Shaping a minibinder against ribosomal protein bS20

The starting design was a helical minibinder of 94 residues, set against small ribosomal subunit protein bS20 from Myxococcia.

Target sequence: MAHHKQAEKRNRQSQRRALRNKSVRTGVRTAIKKLRQALARAKPEEVQGLLRQAIRMLDRAHSKGVLTRRAASRRISQVARAAAAATRAKS

Starting design: DDDDDEDYYIAFIAIFQIIVRVLERQPPSKELTELIKALKRLVRVLPRAGGDDGDDAVDAAIDEAIRAARRYGGNNDFVRLLRELIRLFERYRR

The predicted pose of the binder on its target:
């Protein structure tokens, strides 16, 4: 009976998926951070390239199943309130 | 996939807001004003996406943002990237 080998294989696969998912999430966060920094420095030519990179990272996250619709309503509301405040700010 | 605890609505909201800030620096036009309005509405309705009636409002805002982006600049590279982002968000919801 190879029950332990099957459990070990499944565990290794789950760990590899978890590491890949964390790496993809980190890439998305880094791309957003770079965009915010470029905007704060008023470097619009950099913003387009960084936007392309961020879209690429989000597309990868979606195709790998890392990007999901599962949402905590509180987290979304917190981000939306911060977003609304920033939108009212004049450049 | 189901073990992902990250909600990327935060990521989409942040990027849409950055795009609005970039667009606000462009020369004004009727089409630009409508695009900025559509994107701001999209960002405003996203917190309702998890609610019972909020998905209809988000879908309407997505459709309006796509139409406004096409009117503003159909072959502009920046606007093309914006449309790609909006369509990626639409796919993410399905």
């Amino acid at each position: 009976m190879a029950h332990h080998k099957q459990a070990e294989k499944r565990n290794r696969q789950s760990q590899r998926r978890a590491l890949r998912n964390k790496s993809v999430r980190t890439g998305v966060r880094t791309a957003i951070k770079k965009l915010r920094q470029a905007l704060a420095r008023a470097k619009p030519e950099e913003v387009q390239g960084l936007l392309r990179q961020a879209i690429r990272m989000l597309d990868r996250a979606h195709s790998k199943g890392v990007l999901t619709r599962r949402a905590a309503s509180r987290r979304i509301s917190q981000v939306a309130r911060a977003a609304a405040a920033a939108t009212r700010a004049k450049s | 996939d189901d073990d992902d605890d990250e909600d990327y609505y935060i990521a989409f909201i942040a990027i849409f807001q950055i795009i609005v800030r970039v667009l606000e620096r462009q020369p004004p036009s009727k089409e630009l004003t409508e695009l900025i309005k559509a994107l701001k509405r999209l960002v405003r309705v996203l917190p309702r996406a998890g609610g019972d009636d909020g998905d209809d409002a988000v879908d309407a805002a997505i459709d309006e943002a796509i139409r406004a982006a096409r009117r503003y600049g159909g072959n502009n590279d920046f606007v093309r990237l914006l449309r790609e982002l909006i369509r990626l968000f639409e796919r993410y919801r399905r």

Binder helix 1 laid Y8, F12, I15, I18 and I19 against a largely hydrophobic target surface that included V28, I32, L35, L51 and L58, while its D4 and E6 paired with target R25 and R29. Helix 4 ran along the target from L51 to T68, and helix 2 touched target A80. Nothing was tested at the bench: all structures and effects on binding are a model's predictions.

1. The first design combined D5R and I15L. Binder D5 had no stable contact, and I15 lay against target I32. The pair ranked higher than the start and became the running best. R5 reached target A72, L15 met target L51 and A54, and binder D3 and E6 formed salt bridges with target R75. Either mutation could have been responsible.

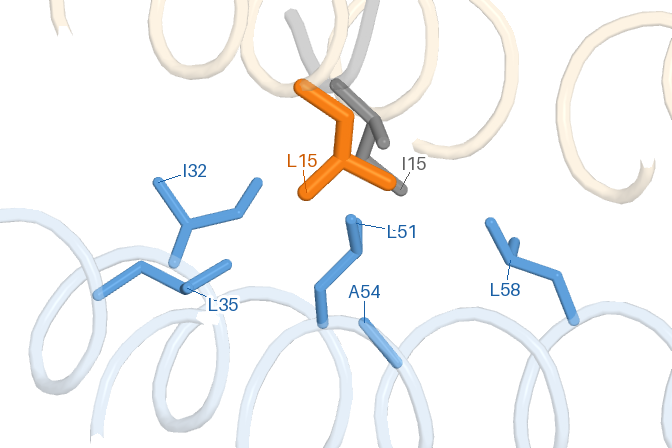
I15L near target I32, L51 and A54, with the old side chain gray, the new one orange and target residues blue. Dashes in these pictures mark polar contacts in a single prediction; a bond that most other predictions lack is treated as absent in the text.

2. L88V shortened a helix 4 side chain resting on target L58 and D59. This design ranked higher and was kept. Valine held both contacts, while binder F78 gained target V47 and E84 gained target I55. The smaller side chain may have let the helix settle more closely.

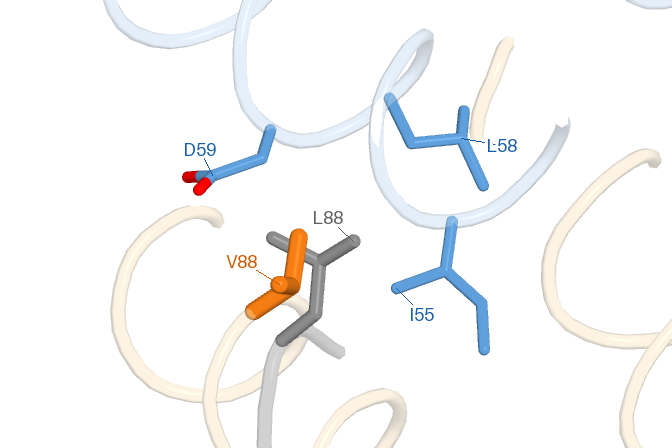
L88V beside target I55, L58 and D59.

3. F78N replaced a ring that covered target V47, Q48 and L51. It ranked lower than the running best and was dropped. Asparagine hydrogen-bonded to target Q48, which apparently did not make up for uncovering the hydrophobic neighbors.

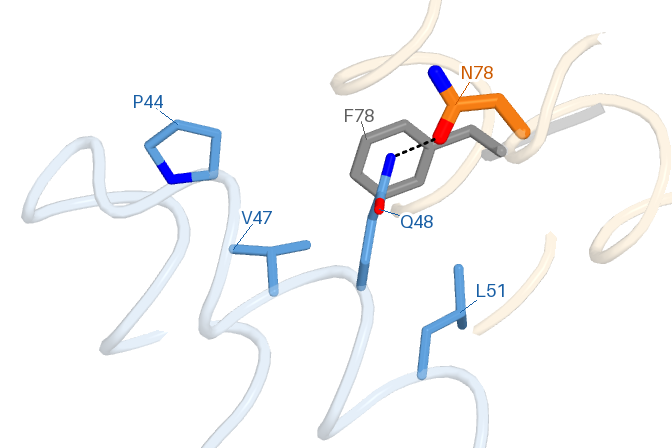
F78N with target P44, V47, Q48 and L51.

4. Binder I18, nestled against target L35 and L39, was mutated in I18Y. The design ranked far lower and was discarded. No reliable binding arrangement was predicted, so its contacts are unknown; tyrosine may have been too bulky for the site.

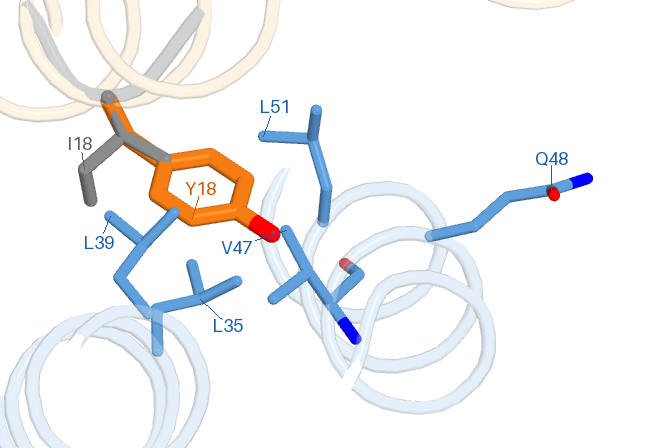
I18Y laid onto the earlier design's pose, near target L35, L39 and L51.

5. D77V removed a charge from a helix 4 position touching target Q48. Ranking higher, it became the running best. Valine touched the same glutamine, so the contacts do not explain the gain, though an uncharged side chain may be easier to bury there.

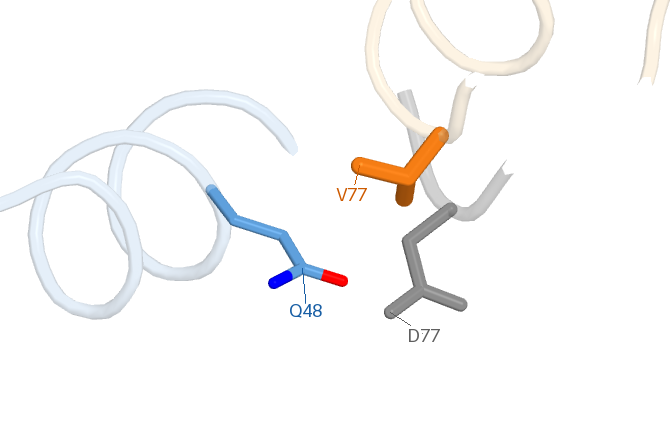
D77V next to target Q48.

6. R48D reversed the charge of a helix 2 residue that only grazed target I76. The ranking was essentially unchanged, and R48 stayed. Aspartate merely brushed target S77, suggesting that neither charge had much to do here.

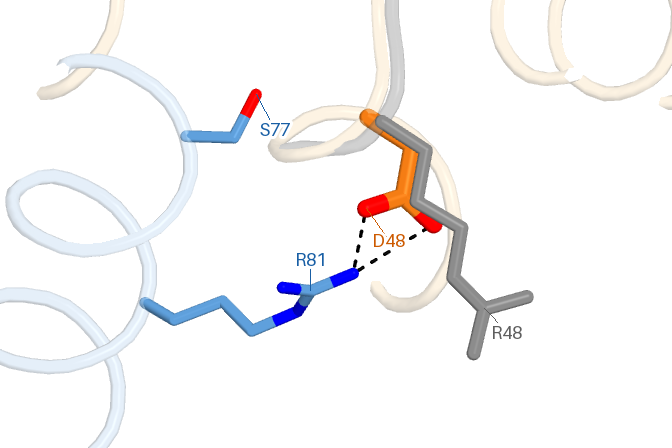
R48D near target S77 and R81, with the old binder laid onto the new pose.

7. A49S and R94Q came together. Binder A49 skimmed target S73 and I76, and the terminal R94 hydrogen-bonded through its backbone to target R69. The design ranked level with the running best and was not kept. The binder shifted, both new residues made only faint contact around target R70, and binder D2 paired with target R69. Losses and gains perhaps canceled.

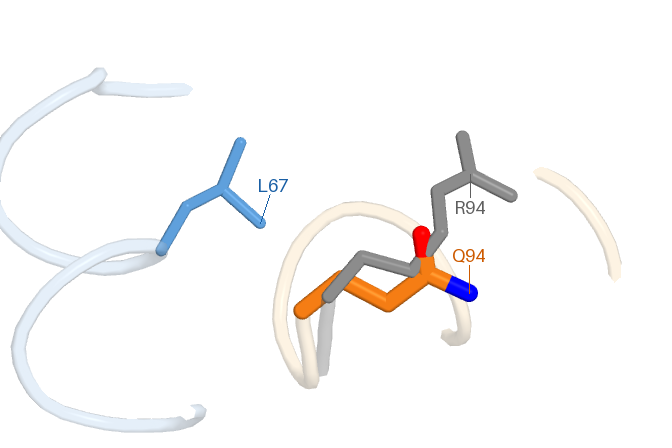
R94Q near target L67, with the old binder laid onto the new pose.

8. G50S added a side chain to a loop glycine lying lightly against target S73. This ranked lower, so glycine remained. Serine found no lasting partner, and binder D4 and Y92 lost their hydrogen bonds to target N21 and L58, respectively. The loop may have needed glycine's flexibility.

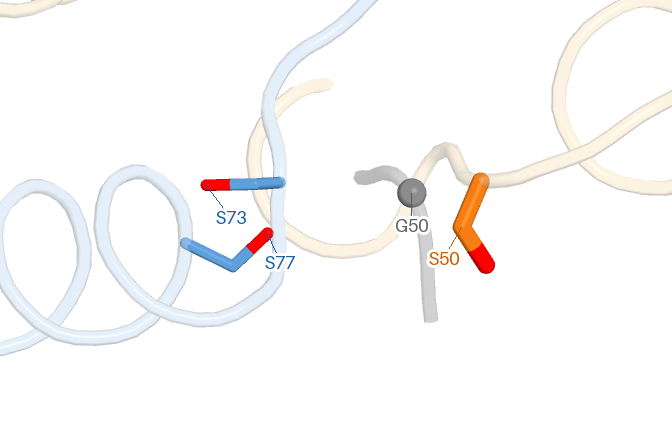
G50S near target S73 and S77.

9. Y8H was paired with V22L. Binder Y8 hydrogen-bonded to target N21 and also lay against V24, R25, L58 and L67, whereas V22 only just reached target L39 and V47. The result ranked far lower and was set aside. In a shifted pose, H8 retained only target L67; L22 pressed on target L39 and V47, but binder F78 lost target V47 and L51. Losing tyrosine's network is a plausible cause, although crowding by leucine cannot be excluded.

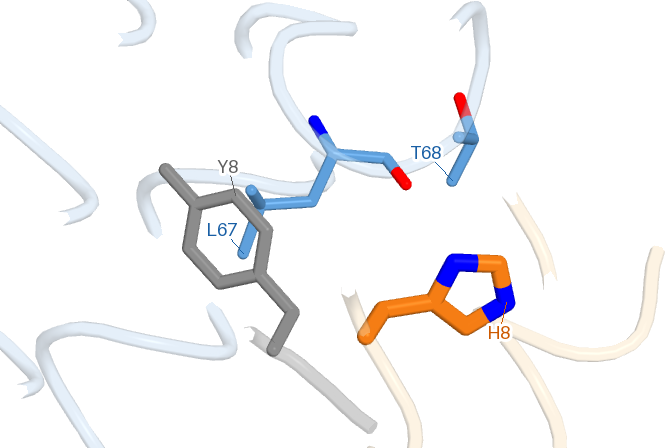
Y8H near target L67 and T68, with the old binder laid onto the new pose.

10. G51P stiffened a binder loop position that had no regular contact with the target. The design ranked about the same and was not adopted. Proline also stayed clear, though the pose moved. Binder Y92 again let go of target L58, so that loss alone probably did not explain the G50S result.

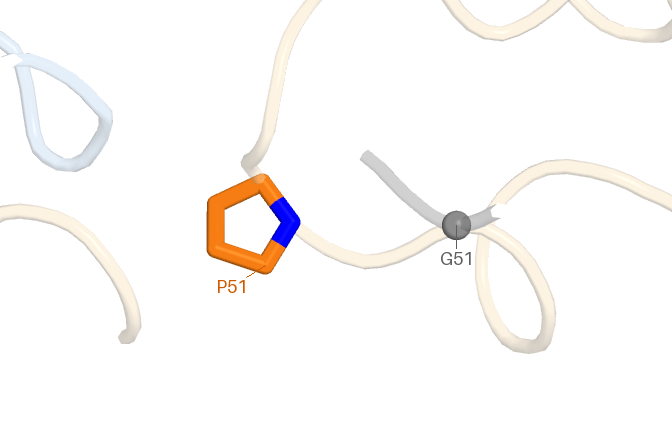
G51P, with the old binder laid onto the new pose and no target residue close enough to draw.

11. L85G and R93E both altered helix 4, where L85 leaned on target I55 and R93 scarcely reached target R69. Together they ranked far lower and were abandoned. G85 was left with little hold on target I55, and E93 formed no salt bridge with target R69. Glycine both removes packing and tends to weaken helices, making it the likelier cause, but it was not tested alone.

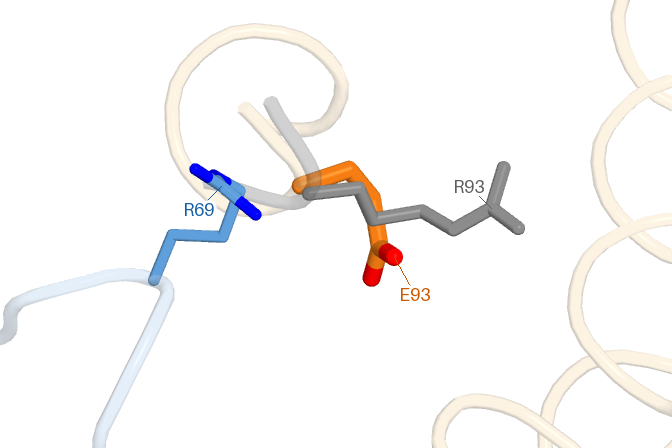
R93E beside target R69.

12. The next design carried A11L and R91G. Binder A11 was only just within reach of target V28 and I32; R91 formed a salt bridge with target D59 and lay on H62. It ranked higher, and both mutations were carried forward. L11 fitted against target R25, V28 and I32, while G91 gave up the salt bridge and made a backbone hydrogen bond to target H62. Leucine plausibly filled a hydrophobic gap, though the two contributions cannot be separated.

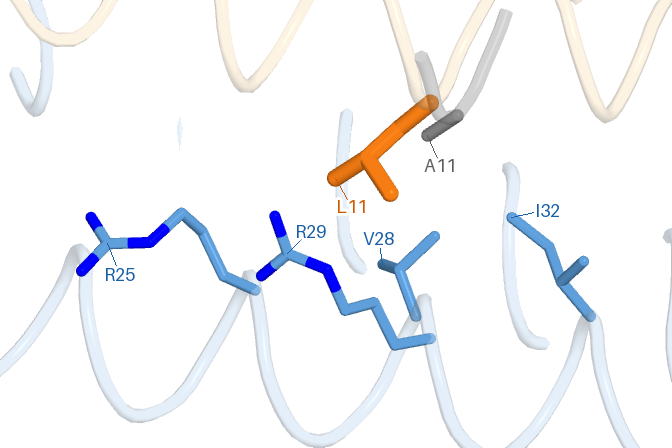
A11L among target R25, V28, R29 and I32.

13. D4E lengthened an acidic side chain that hydrogen-bonded to target N21 and paired with target R25. The ranking hardly moved, and D4 was retained. Glutamate kept N21 but lost the salt bridge, while binder D55 gained one with target R70, possibly an even trade.

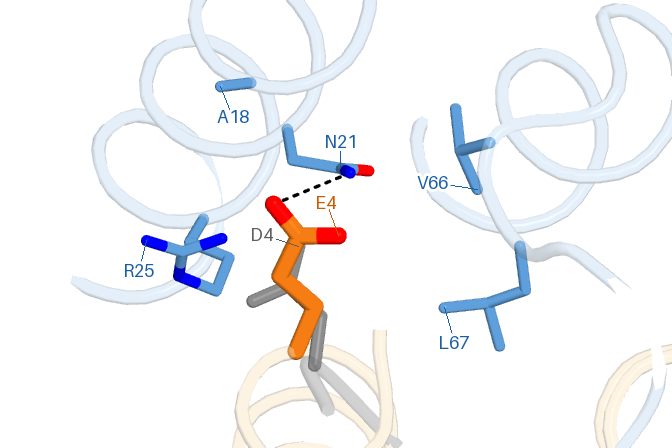
D4E near target N21, R25 and L67.

14. L81Q put a polar group where leucine met target Q48, L51, R52 and I55. It ranked alongside the running best without replacing it. Glutamine still lay against target Q48 and L51 and added a hydrogen bond to the Q48 backbone, which may have offset the lost packing.

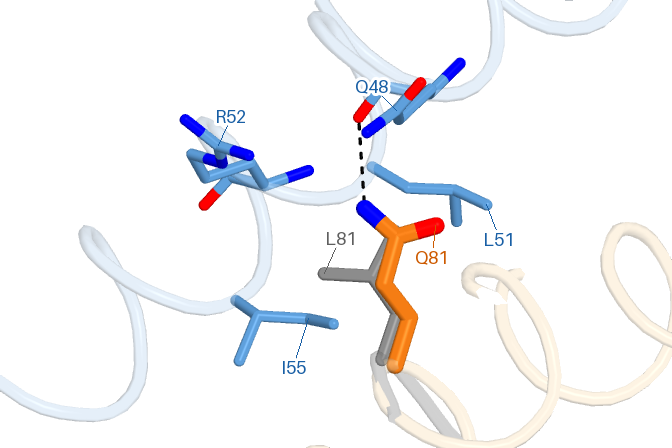
L81Q with target Q48, L51, R52 and I55.

15. D7E extended the binder's salt-bridge partner for target R25. This design ranked neither clearly higher nor lower, so D7 stayed. Glutamate still touched target R25 but paired with R29 instead, suggesting that either arginine could serve.

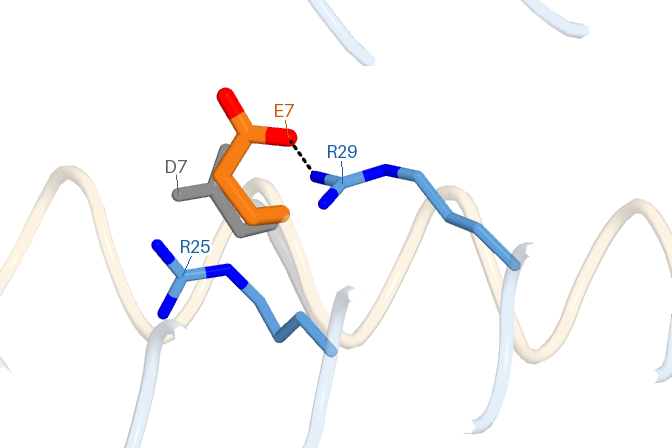
D7E beside target R25 and R29.

16. V77P was combined with Y92D. Binder V77 touched target Q48, while Y92 hydrogen-bonded to the backbone of target L58 and rested against L58, H62 and L67. The design ranked far lower and was not taken forward. The binder adopted a different pose, with P77 on target A86 and D92 at target R69. Proline may have distorted helix 4, the missing ring may have freed its far end, or both.

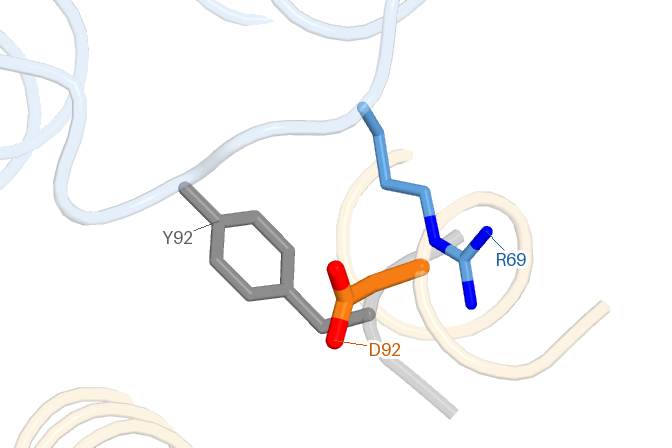
Y92D near target R69, with the old binder laid onto the new pose.

The best design overall was number 12, carrying D5R, A11L, I15L, D77V, L88V and R91G. It ranked far higher than the start, and its interface was predicted with confidence.

Final design: DDDDREDYYILFIALFQIIVRVLERQPPSKELTELIKALKRLVRVLPRAGGDDGDDAVDAAIDEAIRAARRYGGNNVFVRLLRELIRVFEGYRR

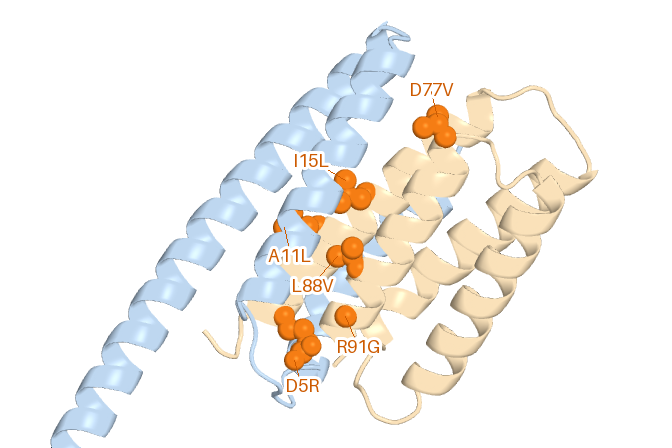
The final complex, with the target pale blue, the binder pale orange and side chains that differ from the start shown as orange spheres.

For this target, the predictions favored closely fitted hydrophobic packing from binder helices 1 and 4. On helix 1, that meant aliphatic side chains at 11, 15 and 18 against target V28, I32, L35, L39 and A54, with Y8 offering both a ring and hydrogen bonding near target N21. On helix 4, it meant F78 over target V47 and L51, L85 on target I55, compact valines at 77 and 88, and Y92 against target L58, H62 and L67. The evidence for positions 8, 11, 15, 85 and 92 came only from paired mutations.

The edges were more forgiving: either acid served at binder positions 4 and 7 near the target's arginines, position 81 accepted glutamine, and position 48 tolerated either charge. The predictions argued against a bulky ring at 18, a small polar residue at 78 and serine at 50. Less certainly, they also disfavored giving up either Y8 or Y92, or placing glycine at 85 or proline at 77.